# Shaping a minibinder for an Acinetobacter transglycosylase domain

A phenylalanine sits in a loop just past a leucine-rich helix on our target, a transglycosylase domain-containing protein from Acinetobacter haemolyticus. Facing it is a 78-residue minibinder. All structures here are computed, and every verdict on binding is a prediction, not a measurement.

Target: MDYTILEILSLAEDHRVKFHYGIDHYAMVRAIYYTHIKNEFQGASTIAQQYVRVISNRYERTLIRKFREQLLAVLITRCFHWEEIAAAYINTAFLGSGMYGYDSFLKRKKILEADLSMIDKVRLVARLKYPEPLQDKIRWSSKMRVRVANIQSKIVKM

Starting binder: GEDDEDETEEERRERRRNLELLLFLLEDMLEESEEEEAELEAAPPSPENRARLERVRNRIAALRDLIEAVRRKIRAIQ

Backbone model:
Amino acid sequence: MDYTILEILSLAEDHRVKFHYGIDHYAMVRAIYYTHIKNEFQGASTIAQQYVRVISNRYERTLIRKFREQLLAVLITRCFHWEEIAAAYINTAFLGSGMYGYDSFLKRKKILEADLSMIDKVRLVARLKYPEPLQDKIRWSSKMRVRVANIQSKIVKM
Amino acid sequence: GEDDEDETEEERRERRRNLELLLFLLEDMLEESEEEEAELEAAPPSPENRARLERVRNRIAALRDLIEAVRRKIRAIQ
């Protein structure tokens, strides 16, 4: 298991969306409520929610489909450790330009796993939010630069 | 301690129920994805259809891996 990539993903995960998501005045109270009391339905990890979207992307945005996705995310969170979920997610997620998952990224960029630098890992994790497009890479590069800097700042605080 | 590692009978039943429900949903999703794959394989080739087929095949592989992981956990309960 690549603990460094999973650690970076954990730091980059917007779990603050669950805790700080209502950065407005009411959200801290709501986040505490959902974290502590309503965890059964709203307690699916951000990583599990993203993984479910990968495996269920075919379905259109109907109310029934949204409910099934949330139910799957809750069940996956209950049944698996976060490390298992994170590894599955990074091995399957769309990273752009026909890259699905970690192994595809390594092959496309011609990087051996042993040679994977810290910045390479941060860029991989950033692609989970901003997959590399086929066109208009200038706009993507700007978003990536900001995302990479954000993740790096969280690592330095470690 | 030992009590922190032990699972109550009720907790074990709930974990099994969760895993079985998860398996049911995943197998249903896999069947739907396999039908979509077959439709795309029969459709006229196009860059759009090729991209969709790649996406569906990645989803099928992910579903199969997850189904096997769920099955392993169910077997381990017994």
């Amino acid at each position: 298991m690549d603990y460094t990539i999973l650690e970076i993903l954990s730091l980059a995960e917007d779990h603050r969306v669950k805790f700080h998501y209502g950065i407005d005045h009411y959200a801290m109270v709501r986040a505490i409520y959902y974290t502590h009391i309503k965890n059964e339905f709203q307690g699916a990890s951000t990583i599990a929610q993203q993984y479910v979207r990968v495996i269920s992307n075919r379905y259109e945005r109907t109310l029934i489909r949204k409910f099934r996705e949330q139910l799957l995310a809750v069940l996956i969170t209950r049944c698996f450790h976060w490390e298992e979920i994170a590894a599955a997610y990074i091995n399957t997620a769309f990273l752009g330009s026909g890259m699905y998952g970690y192994d595809s990224f390594l092959k496309r960029k011609k990087i051996l796993e042993a040679d994977l630098s810290m910045i390479d890992k941060v860029r991989l994790v950033a692609r989970l939010k901003y997959p590399e497009p086929l066109q208009d890479k200038i706009r993507w590069s700007s978003k990536m630069r900001v995302r990479v800097a954000n993740i790096q700042s969280k690592i330095v605080k470690m | 301690g030992e009590d922190d590692e032990d699972e109550t009978e009720e907790e074990r039943r709930e974990r099994r129920r969760n895993l079985e429900l998860l398996l049911f949903l995943l197998e249903d999703m896999l069947e739907e994805s396999e039908e979509e794959e077959a439709e795309l394989e029969a459709a006229p080739p196009s860059p759009e259809n090729r991209a969709r087929l790649e996406r569906v095949r990645n989803r099928i592989a992910a579903l199969r891996d997850l189904i096997e992981a769920v099955r392993r956990k169910i077997r381990a309960i017994q």

The binder's second helix, which includes positions 14 to 36, lies against the target's Arg68, Leu72, Leu75 and Cys79. Its third, including positions 51 to 73, reaches the target's Ile55, Phe80 and Tyr100. Every swap is in the binder, and each mutant is built on the running best, initially the starting design.

## Glu14Val/Leu63Met/Leu66Phe

Problem: Does Glu14Val/Leu63Met/Leu66Phe compromise recognition of the target?

Solution: Yes, predicted recognition suffers. Met63 loses leucine's contact with the target's Ile55, and Phe66 trades target Tyr51 for Ile76. Binder Asn58 also loses its hydrogen bond to the target's Thr92 backbone, suggesting that the third helix sits less well.

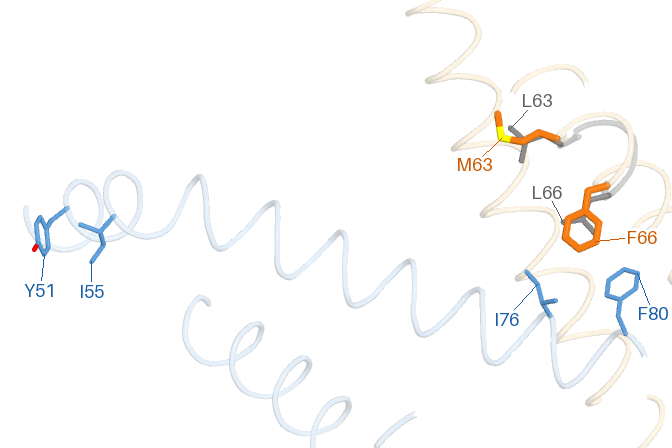
Leu66Phe and Leu63Met near target Tyr51, Ile55, Ile76 and Phe80, with old side chains gray, new ones orange and target residues blue. Dashes in these pictures mark polar contacts in a single prediction; the text goes by what most predictions agree on, which may be fewer bonds.

## Asn18Phe/Leu19Phe/Lys73Arg

Problem: What does Asn18Phe/Leu19Phe/Lys73Arg do to binding?

Solution: It sharply weakens predicted binding. The contacts do not explain why: Phe18 adds the target's Arg78, Phe19 still meets its Cys79, and Arg73 keeps the salt bridge to its Glu84.

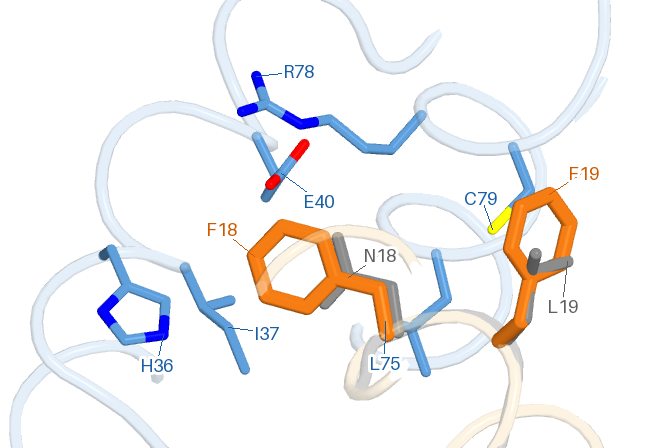
Asn18Phe and Leu19Phe near target Leu75, Arg78 and Cys79.

## Glu14Ile/Asn18Asp/Met29Leu

Problem: How does Glu14Ile/Asn18Asp/Met29Leu affect recognition?

Solution: Predicted recognition improves, making this the running best. Asp18 stays against the target's Leu75 and adds a salt bridge to its Arg78, which Ile14 only grazes. Leu29 rests on target Arg68, whereas methionine met Ile55, Ser56 and Leu72. The new charge pair may help, but no swap is isolated.

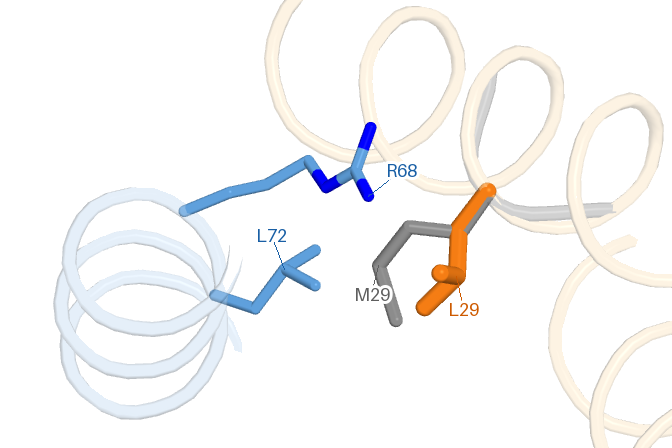
Met29Leu near target Arg68 and Leu72, with the old binder laid onto the new pose.

## Leu22Phe/Asp28Glu/Val70Phe

Problem: Is Leu22Phe/Asp28Glu/Val70Phe a gain, a loss or neutral for binding?

Solution: A large predicted loss, with no reliable placement of the binder. Leu22 had nestled against the target's Leu75, Ile76 and Cys79, Val70 against its Phe80, and Asp28 had paired with its Arg68. Two added rings may overcrowd this greasy patch.

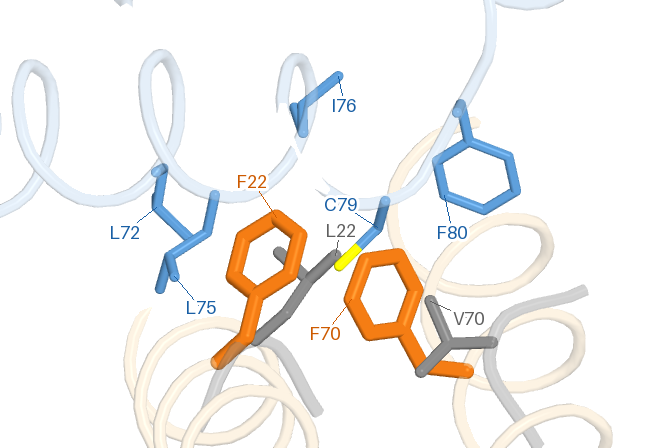
Leu22Phe and Val70Phe near target Leu75, Ile76, Cys79 and Phe80.

## Asp28Asn/Leu29Met/Leu66Val

Problem: Would Asp28Asn/Leu29Met/Leu66Val bind better or worse than the running best?

Solution: Neither; the prediction is about the same, so the running best stays. Uncharged Asn28 gives up the salt bridge to target Arg68, Met29 returns to target Ile55 and Leu72, and Val66 meets target Tyr51 instead of Phe80. That bridge looks dispensable, unless the new packing compensates.

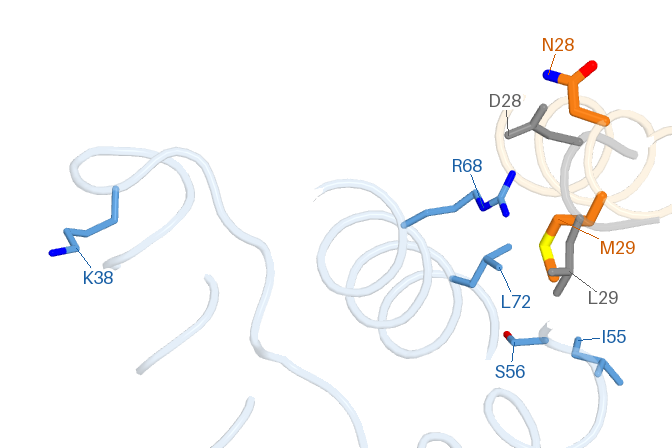
Leu29Met and Asp28Asn near target Ile55, Arg68 and Leu72.

## Leu22Arg/Glu32Gln/Asn58Gln

Problem: Which direction does binding move with Leu22Arg/Glu32Gln/Asn58Gln?

Solution: Steeply downward in the prediction, and the binder's position becomes uncertain. Arg22 brings charge to a hydrophobic contact, a likely cost. Gln32 also removes the acid that paired with target Arg65 and Arg68, while Gln58 lengthens a side chain that bonded to target Thr92.

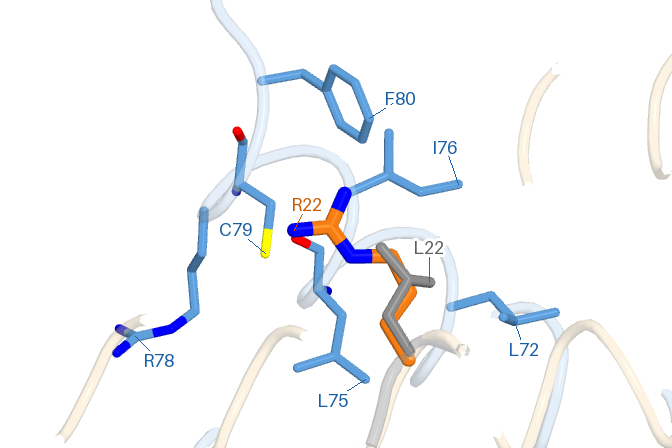
Leu22Arg near target Leu75, Ile76 and Cys79, with the mutant laid onto the earlier design's pose.

## Asp18Asn/Leu22Glu/Leu26Tyr

Problem: Does Asp18Asn/Leu22Glu/Leu26Tyr compromise recognition?

Solution: Yes, predicted recognition falls severely, and no dependable arrangement emerges. Asn18 lacks the charge that paired with target Arg78, and Tyr26 enlarges a side chain that lay on target Leu72. Glu22 is the natural suspect, since burying a carboxylate against hydrophobic residues is costly.

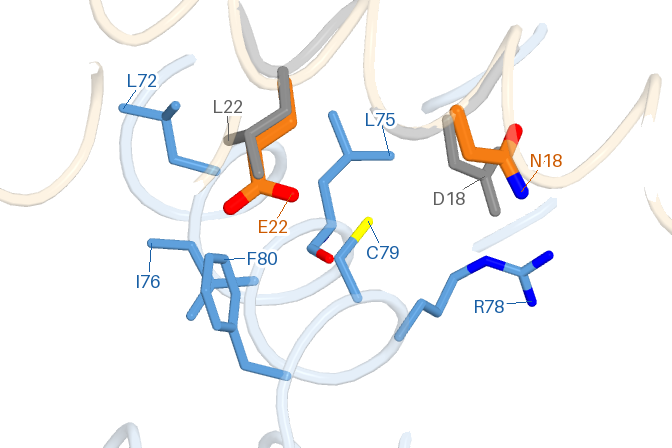
Leu22Glu and Asp18Asn near target Leu75, Ile76 and Arg78, with the mutant laid onto the earlier design's pose.

## Glu31Pro/Glu34Gln/Arg55Glu

Problem: What does Glu31Pro/Glu34Gln/Arg55Glu do to binding?

Solution: It strengthens predicted binding and becomes the running best. Positions 31 and 34 have no lasting target contact before or after, and Glu55 only brushes the target's Tyr100, on which arginine had rested. These contacts do not explain the gain.

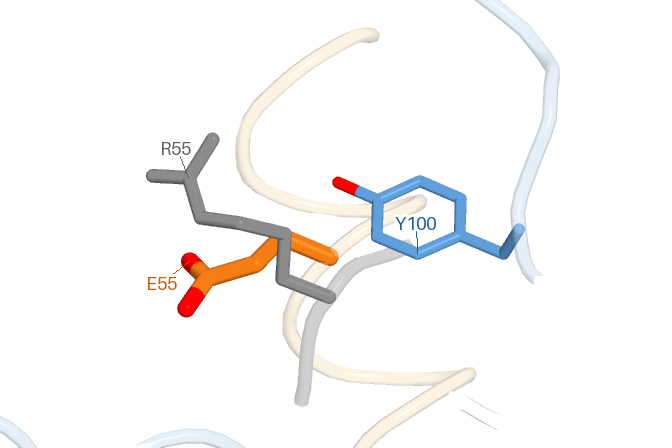
Arg55Glu near target Tyr100.

## Leu22Phe/Leu66Ala/Lys73Arg

Problem: What happens to recognition with Leu22Phe/Leu66Ala/Lys73Arg?

Solution: Predicted recognition suffers. Phe22 spreads onto the target's Leu72 and Phe80 but leaves its Cys79, while binder Leu26 loses target Leu72. Little Ala66 no longer reaches target Phe80, and Arg73 adds a hydrogen bond to the target's Cys79 backbone. The ring may disturb neighbouring packing.

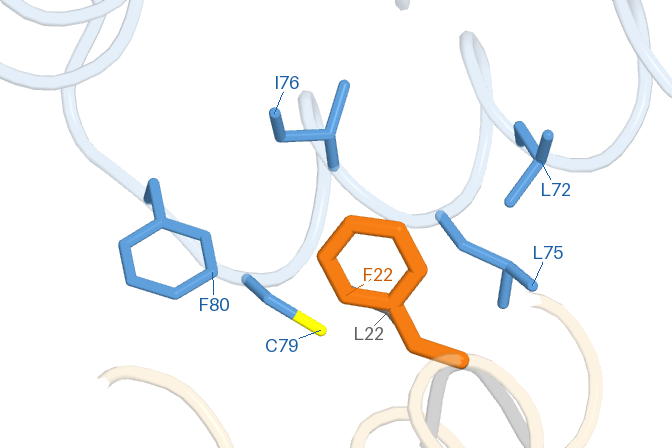
Leu22Phe near target Leu72, Leu75, Ile76, Cys79 and Phe80.

## Glu54Gln/Asp65Gln/Leu66Ile

Problem: Gain, loss or neutral: which label fits Glu54Gln/Asp65Gln/Leu66Ile?

Solution: Neutral, by prediction, so nothing is carried forward. Gln54 adds a hydrogen bond to the target's Gly98 backbone, and Gln65 skims its Thr92. Ile66 keeps target Tyr51 and Phe80 and adds Ile76. Extra contacts need not mean a better design.

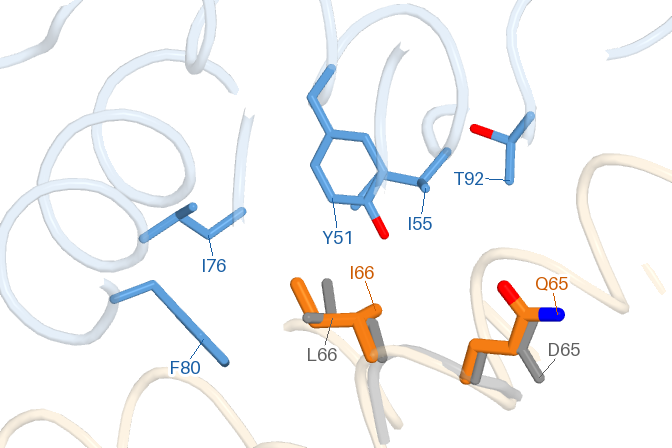
Leu66Ile and Asp65Gln near target Tyr51, Ile76, Phe80 and Thr92.

## Arg17Ala/Glu54Gln/Glu68Ala

Problem: Would Arg17Ala/Glu54Gln/Glu68Ala bind better or worse than the running best?

Solution: Neither; expected binding is similar, and the swaps are dropped. Binder positions 17 and 68 have no stable target partner either way. Gln54 again bonds to the target's Gly98 backbone, perhaps merely replacing a bond that water would supply.

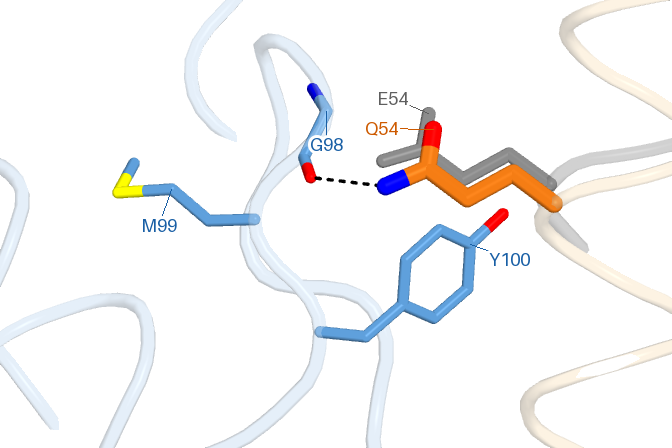
Glu54Gln near target Gly98, Met99 and Tyr100.

## Leu25Ala/Glu54Arg/Val70Gln

Problem: Which way does binding move with Leu25Ala/Glu54Arg/Val70Gln?

Solution: Far downward, by prediction. Ala25 largely abandons leucine's packing on target Leu71 and Leu72, Arg54 scarcely reaches target Tyr100, and Gln70 sets a polar amide against target Phe80. Binder Asp18, Leu26 and Asp28 also lose contacts, suggesting that the second helix loosens.

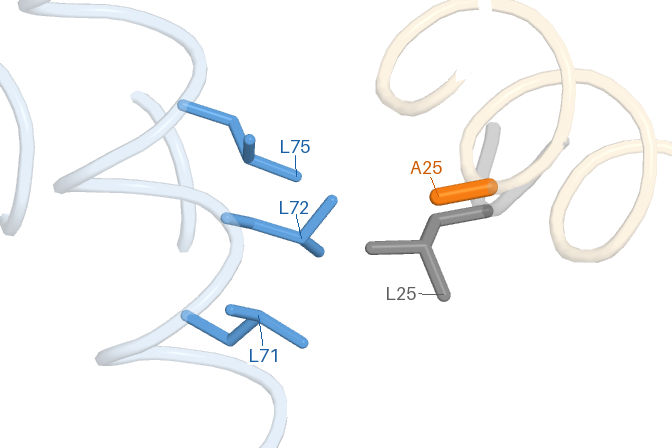
Leu25Ala near target Leu71, Leu72 and Leu75.

## Asp18Val/Leu26Val/Glu32Lys

Problem: Does Asp18Val/Leu26Val/Glu32Lys compromise recognition?

Solution: No, predicted recognition is essentially unaffected, and the running best stands. Val18 touches target Arg78 without a salt bridge, and Val26 hardly reaches target Leu72. Lys32 pairs with target Glu60 instead of Arg68, whose like charge remains close. These charge pairs appear negotiable.

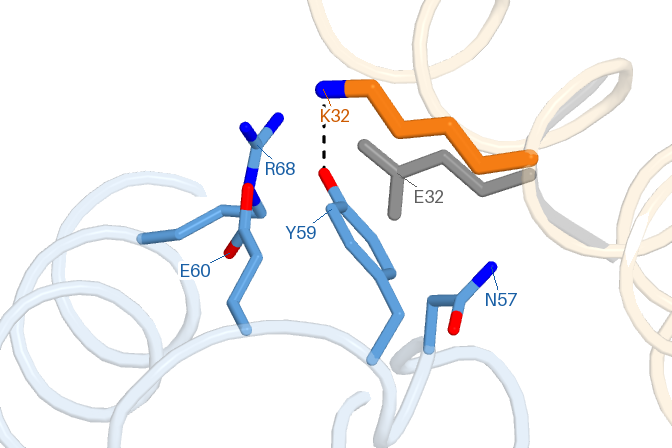
Glu32Lys near target Glu60 and Arg68.

## Asp18Glu/Val70Ile/Lys73Glu

Problem: What does Asp18Glu/Val70Ile/Lys73Glu do to binding?

Solution: It greatly weakens predicted binding. Glu18 keeps the bridge to target Arg78, and Ile70 still lies on target Phe80. Glu73, however, replaces attraction to the target's Glu84 with repulsion, a plausible cause. Binder Asp28 also loses its bridge to target Arg68.

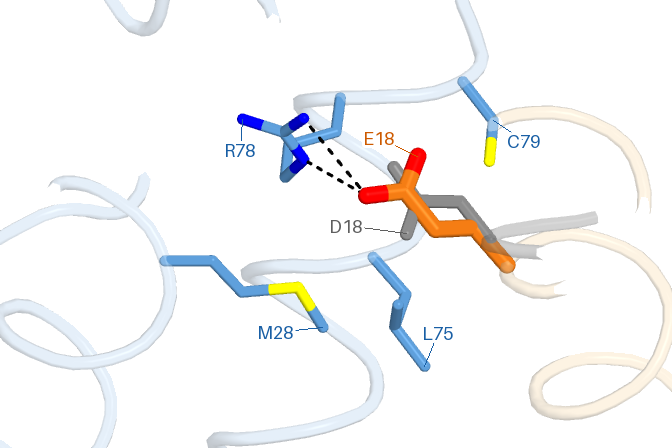
Asp18Glu near target Leu75, Arg78 and Cys79.

## Arg17Asn/Leu25Phe/Arg59Lys

Problem: How does Arg17Asn/Leu25Phe/Arg59Lys change recognition?

Solution: Predicted recognition declines. Asn17 only grazes target His25, and Phe25 keeps leucine's partners, target Leu71 and Leu72. Lys59 exchanges arginine's packing along target Ile55, Ser56 and Asn57 for contact with Val54 and a bond to the Ser56 backbone. The ring or the lysine may fit less well.

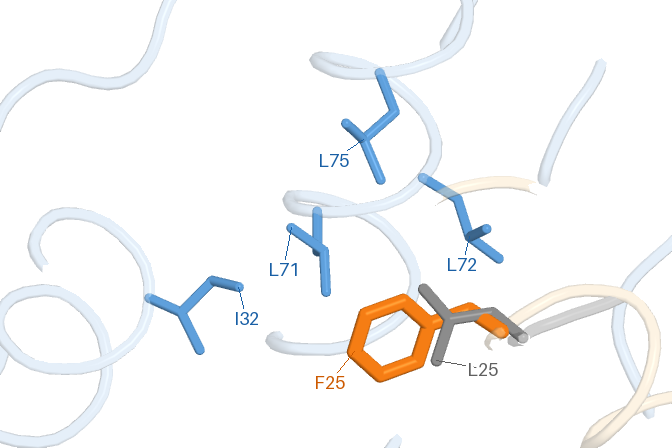
Leu25Phe near target Leu71, Leu72 and Leu75.

## Glu36Ile/Ala51Asn/Leu66Ala

Problem: Is Glu36Ile/Ala51Asn/Leu66Ala a gain, a loss or neutral?

Solution: Predicted neutral, so it is set aside. Binder positions 36 and 51 remain peripheral, while Ala66 gives up target Phe80 and most of its contact with target Tyr51. This tolerance points toward Phe22 or Arg73 as the trouble in the earlier Leu66Ala mutant.

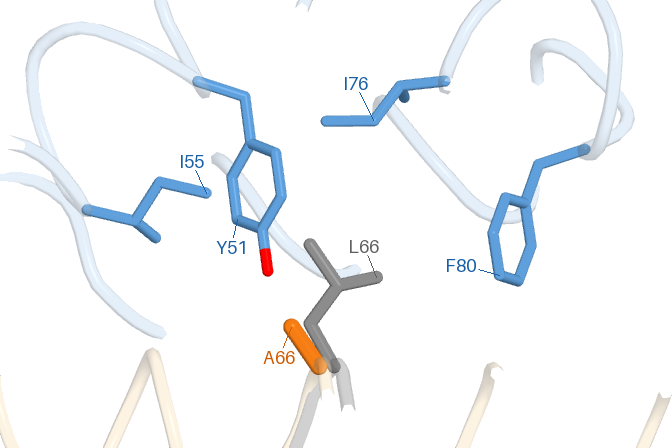
Leu66Ala near target Tyr51 and Phe80.

## Leu29Asp/Glu36Lys/Asn58Leu

Problem: Would Leu29Asp/Glu36Lys/Asn58Leu bind better or worse than the running best?

Solution: Worse, by prediction. Asp29 gains a salt bridge to target Arg68 as binder Glu32 loses its own, and Lys36 finds no partner. Leu58 still meets target Tyr100, but its hydrocarbon side chain cannot bond to the target's Thr92 backbone, which may account for the loss.

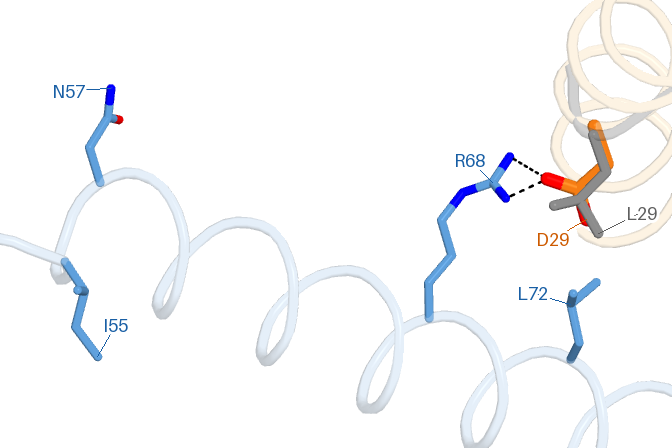
Leu29Asp near target Ile55, Arg68 and Leu72.

## Arg17Leu/Glu32Gln/Glu36His

Problem: Which direction does binding move with Arg17Leu/Glu32Gln/Glu36His?

Solution: Nowhere; predicted binding stays about flat, and the running best remains. Leu17 and His36 make no lasting contact, while Gln32 leaves target Arg68 for Asn57. Glu32Gln therefore seems unlikely to explain the collapse when it accompanied Leu22Arg/Asn58Gln.

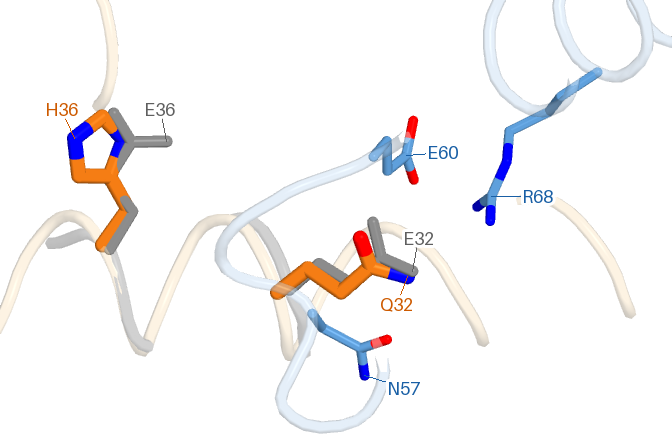
Glu32Gln and Glu36His near target Asn57, Glu60 and Arg68.

## What this target wants

The overall best carries Glu14Ile/Asn18Asp/Met29Leu and Glu31Pro/Glu34Gln/Arg55Glu. It is predicted to bind far better than the start, with a confidently modelled interface.

Final binder: GEDDEDETEEERRIRRRDLELLLFLLEDLLPESQEEEAELEAAPPSPENRARLEEVRNRIAALRDLIEAVRRKIRAIQ

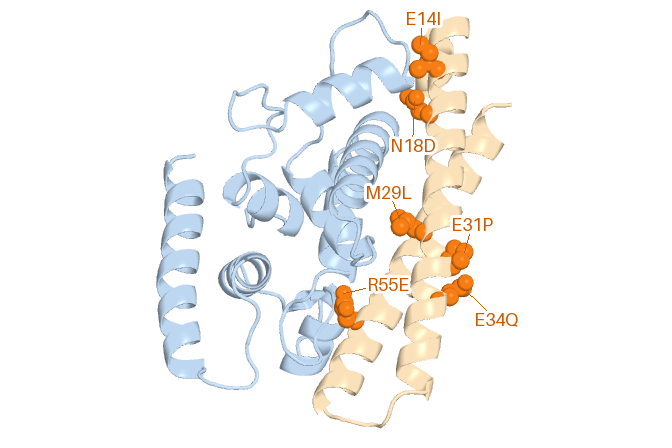
The whole final complex, with the target pale blue, the binder pale orange and side chains that differ from the start as orange spheres.

Because the swaps come in groups, single-position lessons are inferences. The predictions favor an aliphatic core: binder Leu22 on target Leu75, Ile76 and Cys79, Leu25 on target Leu71 and Leu72, Leu63 on target Ile55, and Val70 on target Phe80.

Around that core, they favor binder Asn58 bonding to the target's Thr92 backbone, Arg59 along its Ile55 to Asn57, and Lys73 opposite its Glu84. Binder acids at 18, 28 and 32 complement target Arg78 and Arg68 but each appears replaceable, and position 66 tolerates several aliphatic sizes.

The predictions argue against charge at binder position 22, an acid at 73, shrinking Leu25, and new aromatic rings in the core. Every mutant that introduces a phenylalanine is predicted to bind worse.